# Editing an antibody Fv against a Sulfuricurvum nucleotidyltransferase

The starting design is an antibody Fv set against a mostly helical face of a nucleotidyltransferase family protein from Sulfuricurvum sp. All structures and outcomes here are computed, with no experimental measurement behind them.

Target sequence: MVATNDILVKLRELKPLLAERYALTRIGLFGSFARNEASESSDIDVVVEMEGKFRSYLEVQDLLEQSLSHKIDLIRLHDHMRPRFKNRILQEALYV

Starting design: VH: DVQLQESGPGLVKPSQSLSLTCSVTGYILNDLDHWNWIRQFPGNKLEWMGYITLLGLTHYNPSLKNRVSITRDTSKNQFFLKLNSVTAEDTARYYCTRSRDDITYWGQGTLVTVSA VL: DIVMTQSQKFMSTSVGDRVSITCKASQNIDNALAWYQQKPGQSPKLLIYSASTRHTGVPDRFTGSGSGTDFTLTINNMKSEDLADYFCQQSYTKTDTFGAGTKLELK

This is the structural model for those sequences.
Amino acid sequence: MVATNDILVKLRELKPLLAERYALTRIGLFGSFARNEASESSDIDVVVEMEGKFRSYLEVQDLLEQSLSHKIDLIRLHDHMRPRFKNRILQEALYV
Amino acid sequence: DVQLQESGPGLVKPSQSLSLTCSVTGYILNDLDHWNWIRQFPGNKLEWMGYITLLGLTHYNPSLKNRVSITRDTSKNQFFLKLNSVTAEDTARYYCTRSRDDITYWGQGTLVTVSA
Amino acid sequence: DIVMTQSQKFMSTSVGDRVSITCKASQNIDNALAWYQQKPGQSPKLLIYSASTRHTGVPDRFTGSGSGTDFTLTINNMKSEDLADYFCQQSYTKTDTFGAGTKLELK
Repeated sequence: MVATNDILVKLRELKPLLAERYALTRIGLFGSFARNEASESSDIDVVVEMEGKFRSYLEVQDLLEQSLSHKIDLIRLHDHMRPRFKNRILQEALYV
Repeated sequence: DVQLQESGPGLVKPSQSLSLTCSVTGYILNDLDHWNWIRQFPGNKLEWMGYITLLGLTHYNPSLKNRVSITRDTSKNQFFLKLNSVTAEDTARYYCTRSRDDITYWGQGTLVTVSA
Repeated sequence: DIVMTQSQKFMSTSVGDRVSITCKASQNIDNALAWYQQKPGQSPKLLIYSASTRHTGVPDRFTGSGSGTDFTLTINNMKSEDLADYFCQQSYTKTDTFGAGTKLELK
């Protein structure tokens, strides 16, 4: 099972390239891996602030899945999110 | 700016593999640029085949059913197309292209005929 | 796959005309649509990206419009050098797909 710190290192390494290509401004880990509660079946939950193009979302998800060799649940922060869900993410997130 | 030139055999026999090289000149380097292969059939239909990045990340058109592979040699500034198990339906003009930020630059294209 | 339909395979036109070429996507693609021009013996040349943004060096007589599923390339004051094939292409998903093309012919 991949360790939380290894995930954060990979996100930090990718951040400059994602900023250049996808106008990414923030990337962080949340969910069970951020809480140190992950199991072998847990997806890696990643939150981003980036451009809203659907292709860009798909490409970032693929890049993360290939780089981490793990299934990624990618959430792009936006203004139309349910407020309680958004607040939970922001409270949990480990940003790089 | 970036210039692309396709090269390879113009004639390939059915059931064999088609192999092409794209030679790139220019000084624009970006790990996430997409280096694509696109083909144009008789009758002008265009088909995107796949891309590779300088990081080696690939994505292929599912319609090609794993017949396609794209690889690169960064020391020679080249990337390559291999298409396995070709038939006459693979006869087309093959282009290499570079994509960044919705802008695509095209090579001149090279005609490949698949015939016995 | 997202199917891109250009229902007009051929269009007859005259110099000076206003010409509209249509492209329809089989699902919503937001504004992820490009237009290409191709002349005989040449590579496709990008005209419009993001549905309505002209690529550098493209004359302002070319305009793109539409979003979602229905898109139009309009050529105002058609010139003889504009006689070519025109293709739309979606980039909404990771797999690019092209329309079959529309050939402009002189009336």

Binder residues are marked HC (heavy chain) or LC (light chain), and unmarked residues belong to the target. Numbering is sequential along each chain, not by an antibody scheme.

The heavy chain rests against Leu17, Arg21, Glu59, Leu63 and Gln66, and its CDR-H3 forms salt bridges to Arg21 and Lys53. CDR-L3 lies along Phe54, Arg55, Leu58 and Asp62. Each step is compared with the reference, the best design so far.

## Step 1: HC Tyr51 to Gln, HC Asp102 to Phe, LC Lys94 to Gly

HC Tyr51 grazes Arg55, HC Asp102 pairs with Lys53, and LC Lys94 lies against Leu58 while pairing with Asp62. The variant ranks far lower and cannot be placed reliably on the target. Removing two salt bridges at once is a plausible cause.

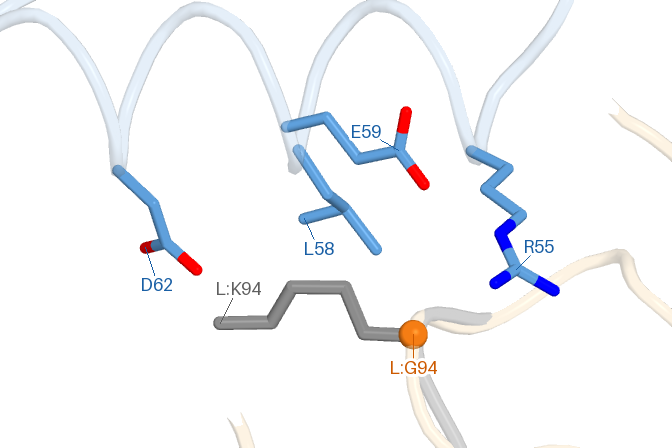
LC Lys94 to Gly, overlaid on the earlier pose near Arg55, Leu58, Glu59 and Asp62, with the old side chain gray, the new orange and the target blue. Each close-up shows one of several predicted models, with close polar atoms joined by dashes; only those that persist from model to model count as bonds in the text.

## Step 2: LC Thr93 to Ser

This CDR-L3 threonine makes a backbone hydrogen bond to Arg55. With serine, predicted binding is reduced. That bond disappears, as does the one between the backbones of LC Tyr92 and Arg55. The smaller side chain may hold the loop in position less well.

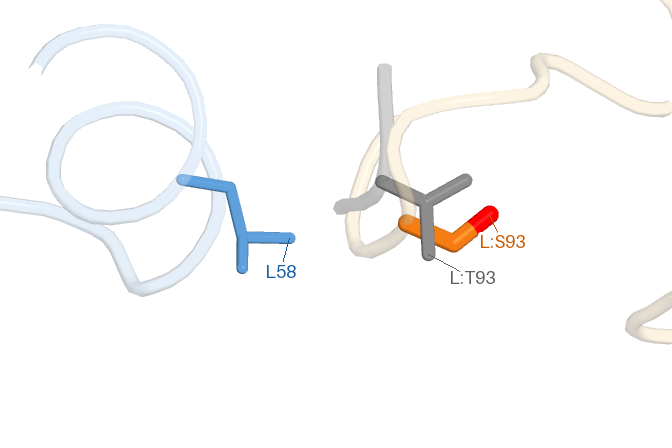
LC Thr93 to Ser, beside Leu58.

## Step 3: HC Asp101 to Glu

HC Asp101, in CDR-H3, forms a salt bridge with Arg21. Predicted affinity decreases. Glutamate only brushes Arg21 and Lys53, so its extra carbon probably puts the charge out of register.

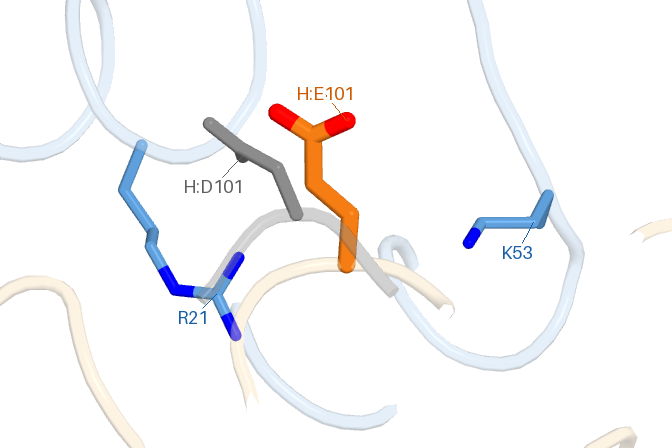
HC Asp101 to Glu, with Arg21 and Lys53.

## Step 4: LC Ala32 to Asp, LC Asp96 to Glu

LC Ala32, in CDR-L1, has no lasting contact, while LC Asp96 pairs with Arg55. The variant ranks higher and becomes the reference. LC Asp32 adds a salt bridge to Lys53, and LC Glu96 keeps the Arg55 bridge while also leaning on that residue. Both acids seem suited to this positive patch, though their contributions cannot be separated.

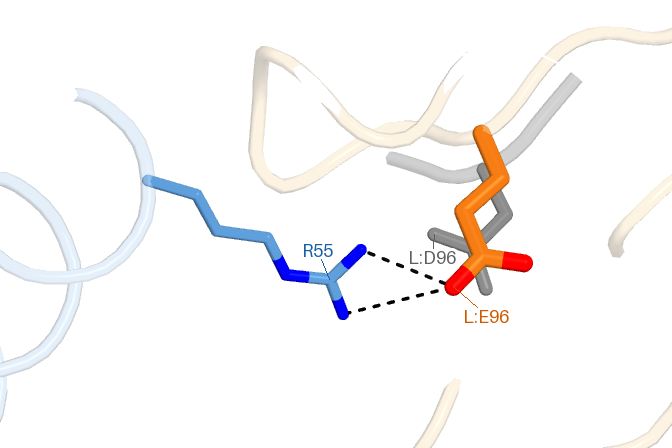
LC Asp96 to Glu, next to Arg55.

## Step 5: HC Leu32 to Phe, HC Gly56 to His, HC Leu57 to Phe

HC Leu32, in CDR-H1, touches Leu17 and Arg21, with a backbone hydrogen bond to the arginine. In CDR-H2, HC Gly56 skims Gln66 and HC Leu57 meets Asp62. The trio is predicted to weaken binding. HC Phe32 shifts toward Glu20 and loses the bond, HC His56 finds no partner, and HC Phe57 adds Gln66. Three rings may be too much bulk here.

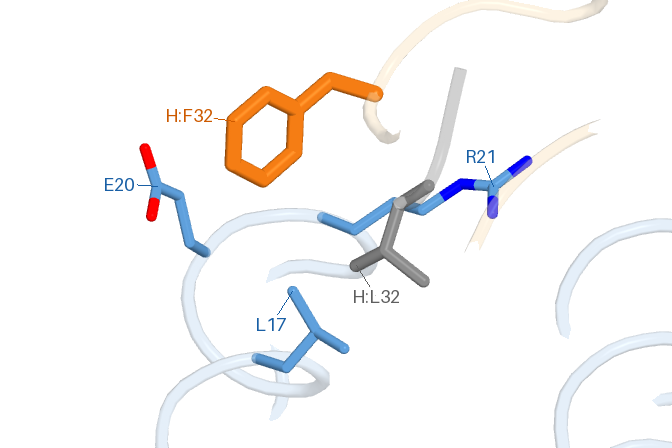
HC Leu32 to Phe, among Leu17, Glu20 and Arg21.

## Step 6: HC Leu32 to Glu, HC Leu57 to Tyr, LC Tyr92 to Met

The leucines sit as before, and LC Tyr92 lies against Phe54 with its backbone bonded to that of Arg55. Predicted affinity decreases sharply, leaving no dependable pose. An acid near Glu20 and the loss of a ring beside Phe54 are both possible causes.

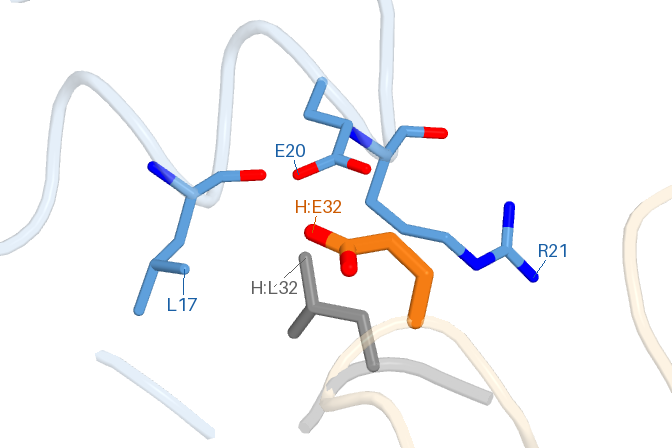
HC Leu32 to Glu, overlaid on the earlier pose near Leu17, Glu20 and Arg21.

## Step 7: HC Tyr51 to Phe, LC Asp32 to Thr, LC Ser91 to Gly

HC Tyr51 lightly touches Arg55 and Glu59, LC Asp32 pairs with Lys53, and LC Ser91 grazes Arg55. This variant ranks much lower. The new phenylalanine and glycine still brush Arg55, but LC Thr32 has no steady contact. The lost salt bridge is the most visible suspect, although the missing tyrosine hydroxyl may also matter.

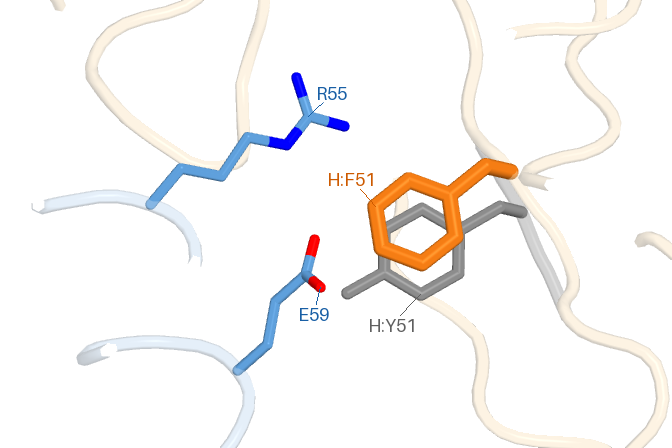
HC Tyr51 to Phe, with Arg55 and Glu59.

## Step 8: LC Tyr92 to Arg

The tyrosine provides the Phe54 contact and the backbone bond to Arg55. Predicted binding is greatly reduced. Arginine keeps both, and only LC Thr93 slips off Phe54, so contacts explain little. A positive charge is probably unwelcome near Lys53 and Arg55, and a flexible chain may cover Phe54 less well than a ring.

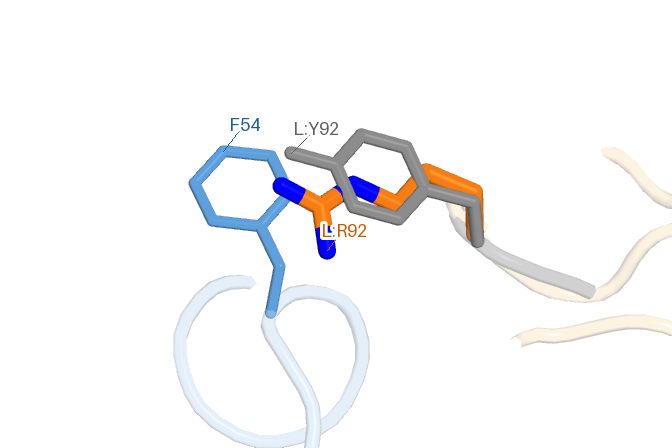
LC Tyr92 to Arg, against Phe54.

## Step 9: HC Thr53 to Phe

This CDR-H2 threonine makes no consistent contact. The replacement is predicted to strengthen binding and is carried forward. The ring reaches Arg21, Tyr22 and Glu59, apparently filling space that threonine leaves empty.

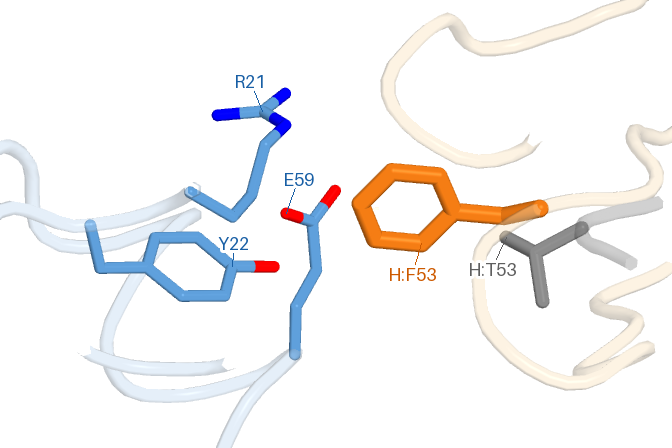
HC Thr53 to Phe, with Arg21, Tyr22 and Glu59.

## Step 10: HC Leu29 to Ile, HC His59 to Tyr, LC Thr93 to Asn

Neither heavy-chain residue steadily touches the target, and LC Thr93 now only skims Phe54, Arg55 and Leu58. Predicted affinity increases, and all three replacements join the reference.

HC Tyr59, in CDR-H2, lies against Glu59 and Asp62 and hydrogen-bonds to Asp62 and the Leu58 backbone. LC Asn93 meets Phe54 and makes a backbone bond to Arg55, while HC Ile29 stays out of contact. Nearby, HC Tyr51 gains a bond to Glu59, and HC Leu54 takes over Tyr22 from HC Phe53. The richer hydrogen-bond network likely helps, but no single replacement can be credited.

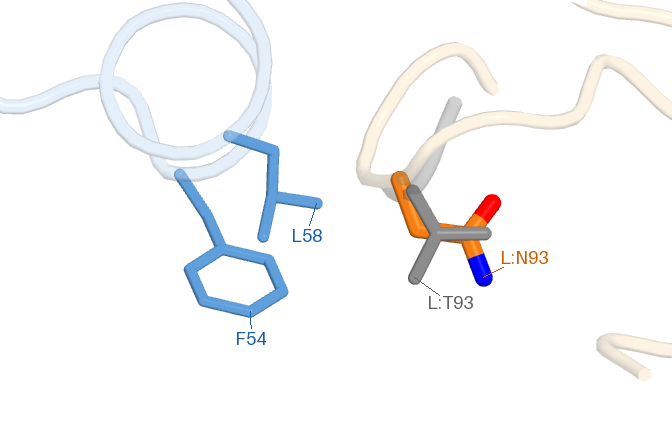
LC Thr93 to Asn, near Phe54 and Leu58.

## Step 11: HC Leu32 to Phe, HC Leu57 to Tyr

HC Leu32 now rests on Glu20 and Arg21, and HC Leu57 on Asp62, Leu63 and Gln66. The pair ranks lower. HC Phe32 adds Leu17 and HC Tyr57 bonds to Ser67, but the bonds from HC Tyr51 to Glu59 and HC Tyr59 to Leu58 vanish. The larger rings may nudge CDR-H2 out of place.

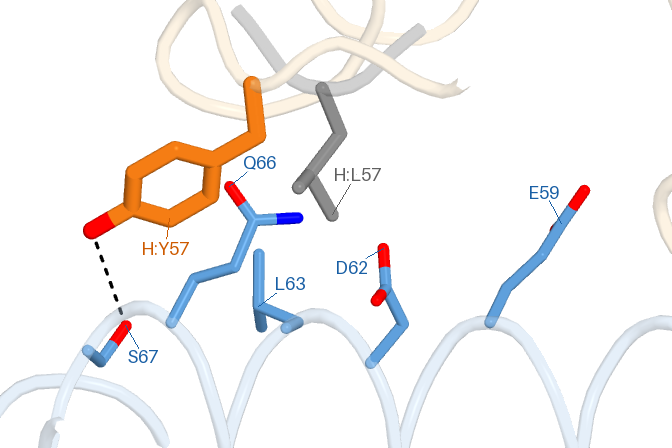
HC Leu57 to Tyr, with Glu59, Asp62, Leu63, Gln66 and Ser67.

## Step 12: HC Leu32 to Asp, LC Thr95 to Gln

HC Leu32 covers Glu20 and Arg21, and LC Thr95 makes a backbone bond to Arg55. Predicted binding is strongly reduced. HC Asp32 keeps only its backbone bond to Arg21, LC Gln95 loses touch, and the same two tyrosine bonds break. As in step 6, an acid may be a poor neighbor for Glu20, though neither step tests it alone.

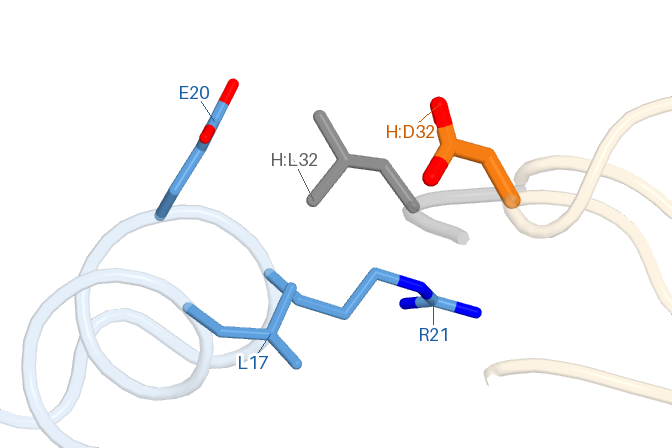
HC Leu32 to Asp, near Leu17, Glu20 and Arg21.

## Step 13: HC Phe53 to Ser, LC Ser91 to Gly

HC Phe53 leans on Glu59, and LC Ser91 bonds through its backbone to Arg55. Predicted affinity decreases. Glycine preserves that bond, whereas HC Ser53 merely grazes Arg21 and neighboring contacts shift. Given step 9, losing the ring is the likelier cause.

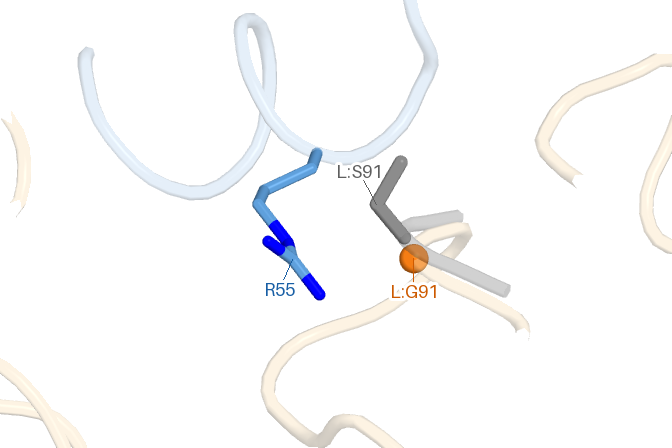
LC Ser91 to Gly, beside Arg55.

## Step 14: HC Leu32 to Val

The leucine touches Glu20 and Arg21 and has its backbone bond to the arginine. Predicted binding is essentially unchanged, so the reference stays. Valine keeps all these contacts, suggesting that a smaller aliphatic side chain suffices.

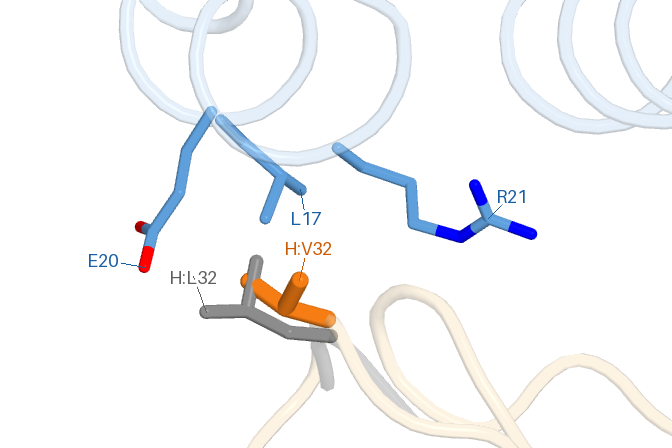
HC Leu32 to Val, with Leu17, Glu20 and Arg21.

## Step 15: LC Tyr92 to Phe

LC Tyr92 still sits against Phe54, its backbone bonded to Arg55. The variant ranks about level with the reference and is not kept. Phenylalanine makes the same contacts, so the hydroxyl appears dispensable.

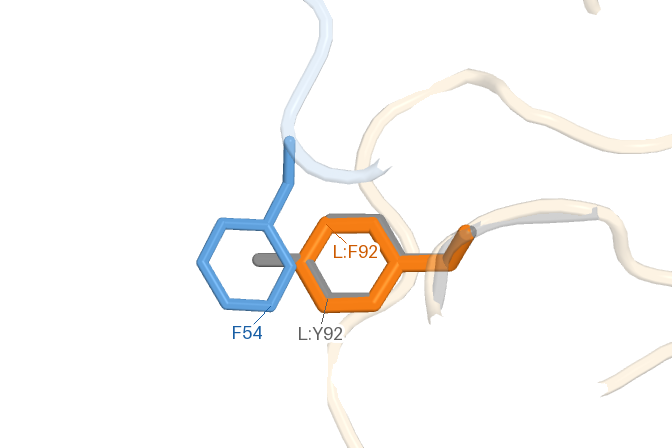
LC Tyr92 to Phe, next to Phe54.

## Step 16: HC Leu55 to Ser, LC Ser91 to Phe

HC Leu55, in CDR-H2, touches Leu17 and Leu63, while LC Ser91 has its backbone bond to Arg55. Predicted affinity hardly moves, and the reference stands. Both new residues make only glancing contact, and Arg55 loses its bonds from LC positions 91, 93 and 95. The contacts do not explain why this costs so little.

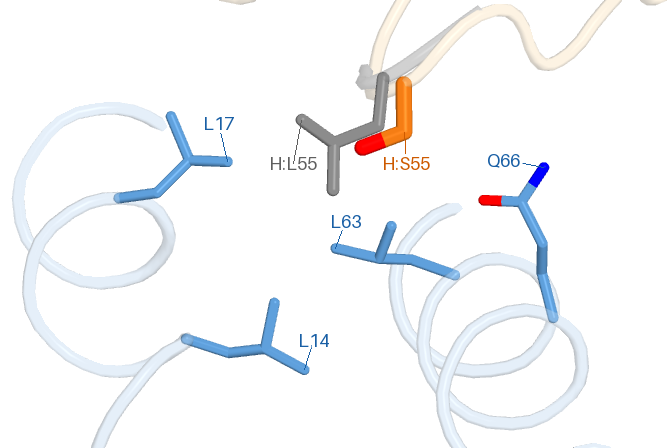
HC Leu55 to Ser, among Leu14, Leu17, Leu63 and Gln66.

## Step 17: HC Leu32 to His, LC Ser91 to Asp, LC Tyr92 to Leu

These residues meet Glu20 and Arg21, Arg55, and Phe54 and Arg55, respectively. Together the replacements are predicted to weaken binding. HC His32 and LC Leu92 keep the old contacts, and LC Asp91 bridges to Lys53 and Arg55. However, LC Asp32 loses Lys53, and LC Asn93 loses Phe54 and Arg55. The new acid may simply displace existing partners, and the change of side-chain shape at the other two positions could also cost.

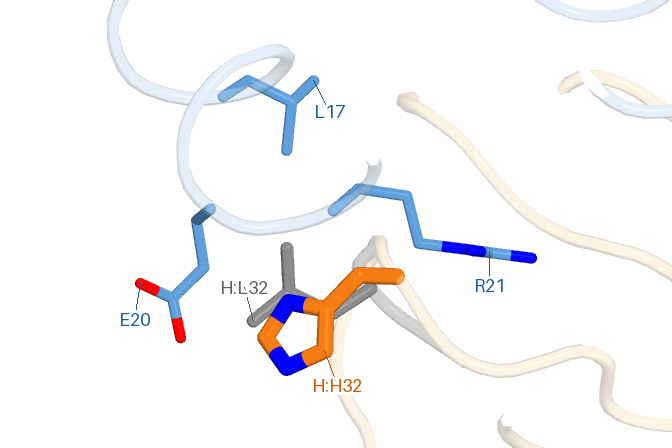
HC Leu32 to His, near Leu17, Glu20 and Arg21.

## The final design

The best design comes from step 10. It carries HC Ile29, HC Phe53, HC Tyr59, LC Asp32, LC Asn93 and LC Glu96, ranks far above the start, and has a confidently predicted interface.

Final sequence: VH: DVQLQESGPGLVKPSQSLSLTCSVTGYIINDLDHWNWIRQFPGNKLEWMGYIFLLGLTYYNPSLKNRVSITRDTSKNQFFLKLNSVTAEDTARYYCTRSRDDITYWGQGTLVTVSA VL: DIVMTQSQKFMSTSVGDRVSITCKASQNIDNDLAWYQQKPGQSPKLLIYSASTRHTGVPDRFTGSGSGTDFTLTINNMKSEDLADYFCQQSYNKTETFGAGTKLELK

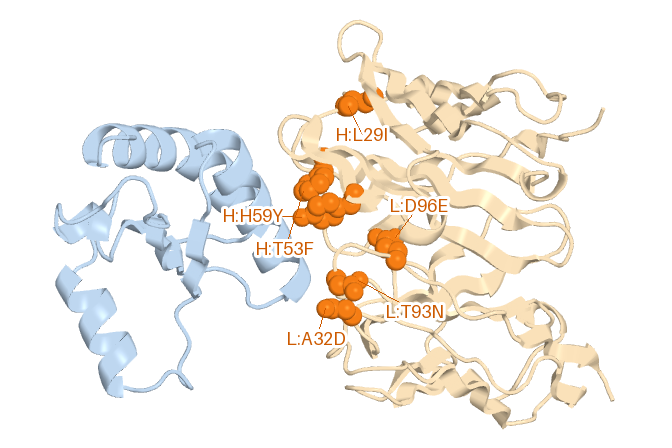
The final complex, with the target pale blue, the binder pale orange and the side chains that differ from the start as orange spheres.

## What this target wants from a binder

The predictions favor acids facing Lys53 and Arg55, supplied by HC Asp102, LC Asp32 and LC Glu96, with the CDR-L3 backbone running along Arg55. Positive partners sit opposite the target's acids: LC Lys94 at Asp62 and HC Arg100 at Glu20.

They also favor rings in particular places: tyrosine or phenylalanine at LC 92 against Phe54, phenylalanine at HC 53, and tyrosines at HC 51 and HC 59 to hydrogen-bond with Glu59 and Asp62. Leucine or valine suits HC 32, while the CDR-H2 leucines cover Leu17, Tyr22 and Leu63.

The clearest replacements to avoid are arginine at LC 92, serine at LC 93 and glutamate at HC 101, each disfavored on its own. Acids or rings at HC 32, rings at HC 57 and the removal of salt bridges also accompany weaker predicted binding, though only in combination with other replacements.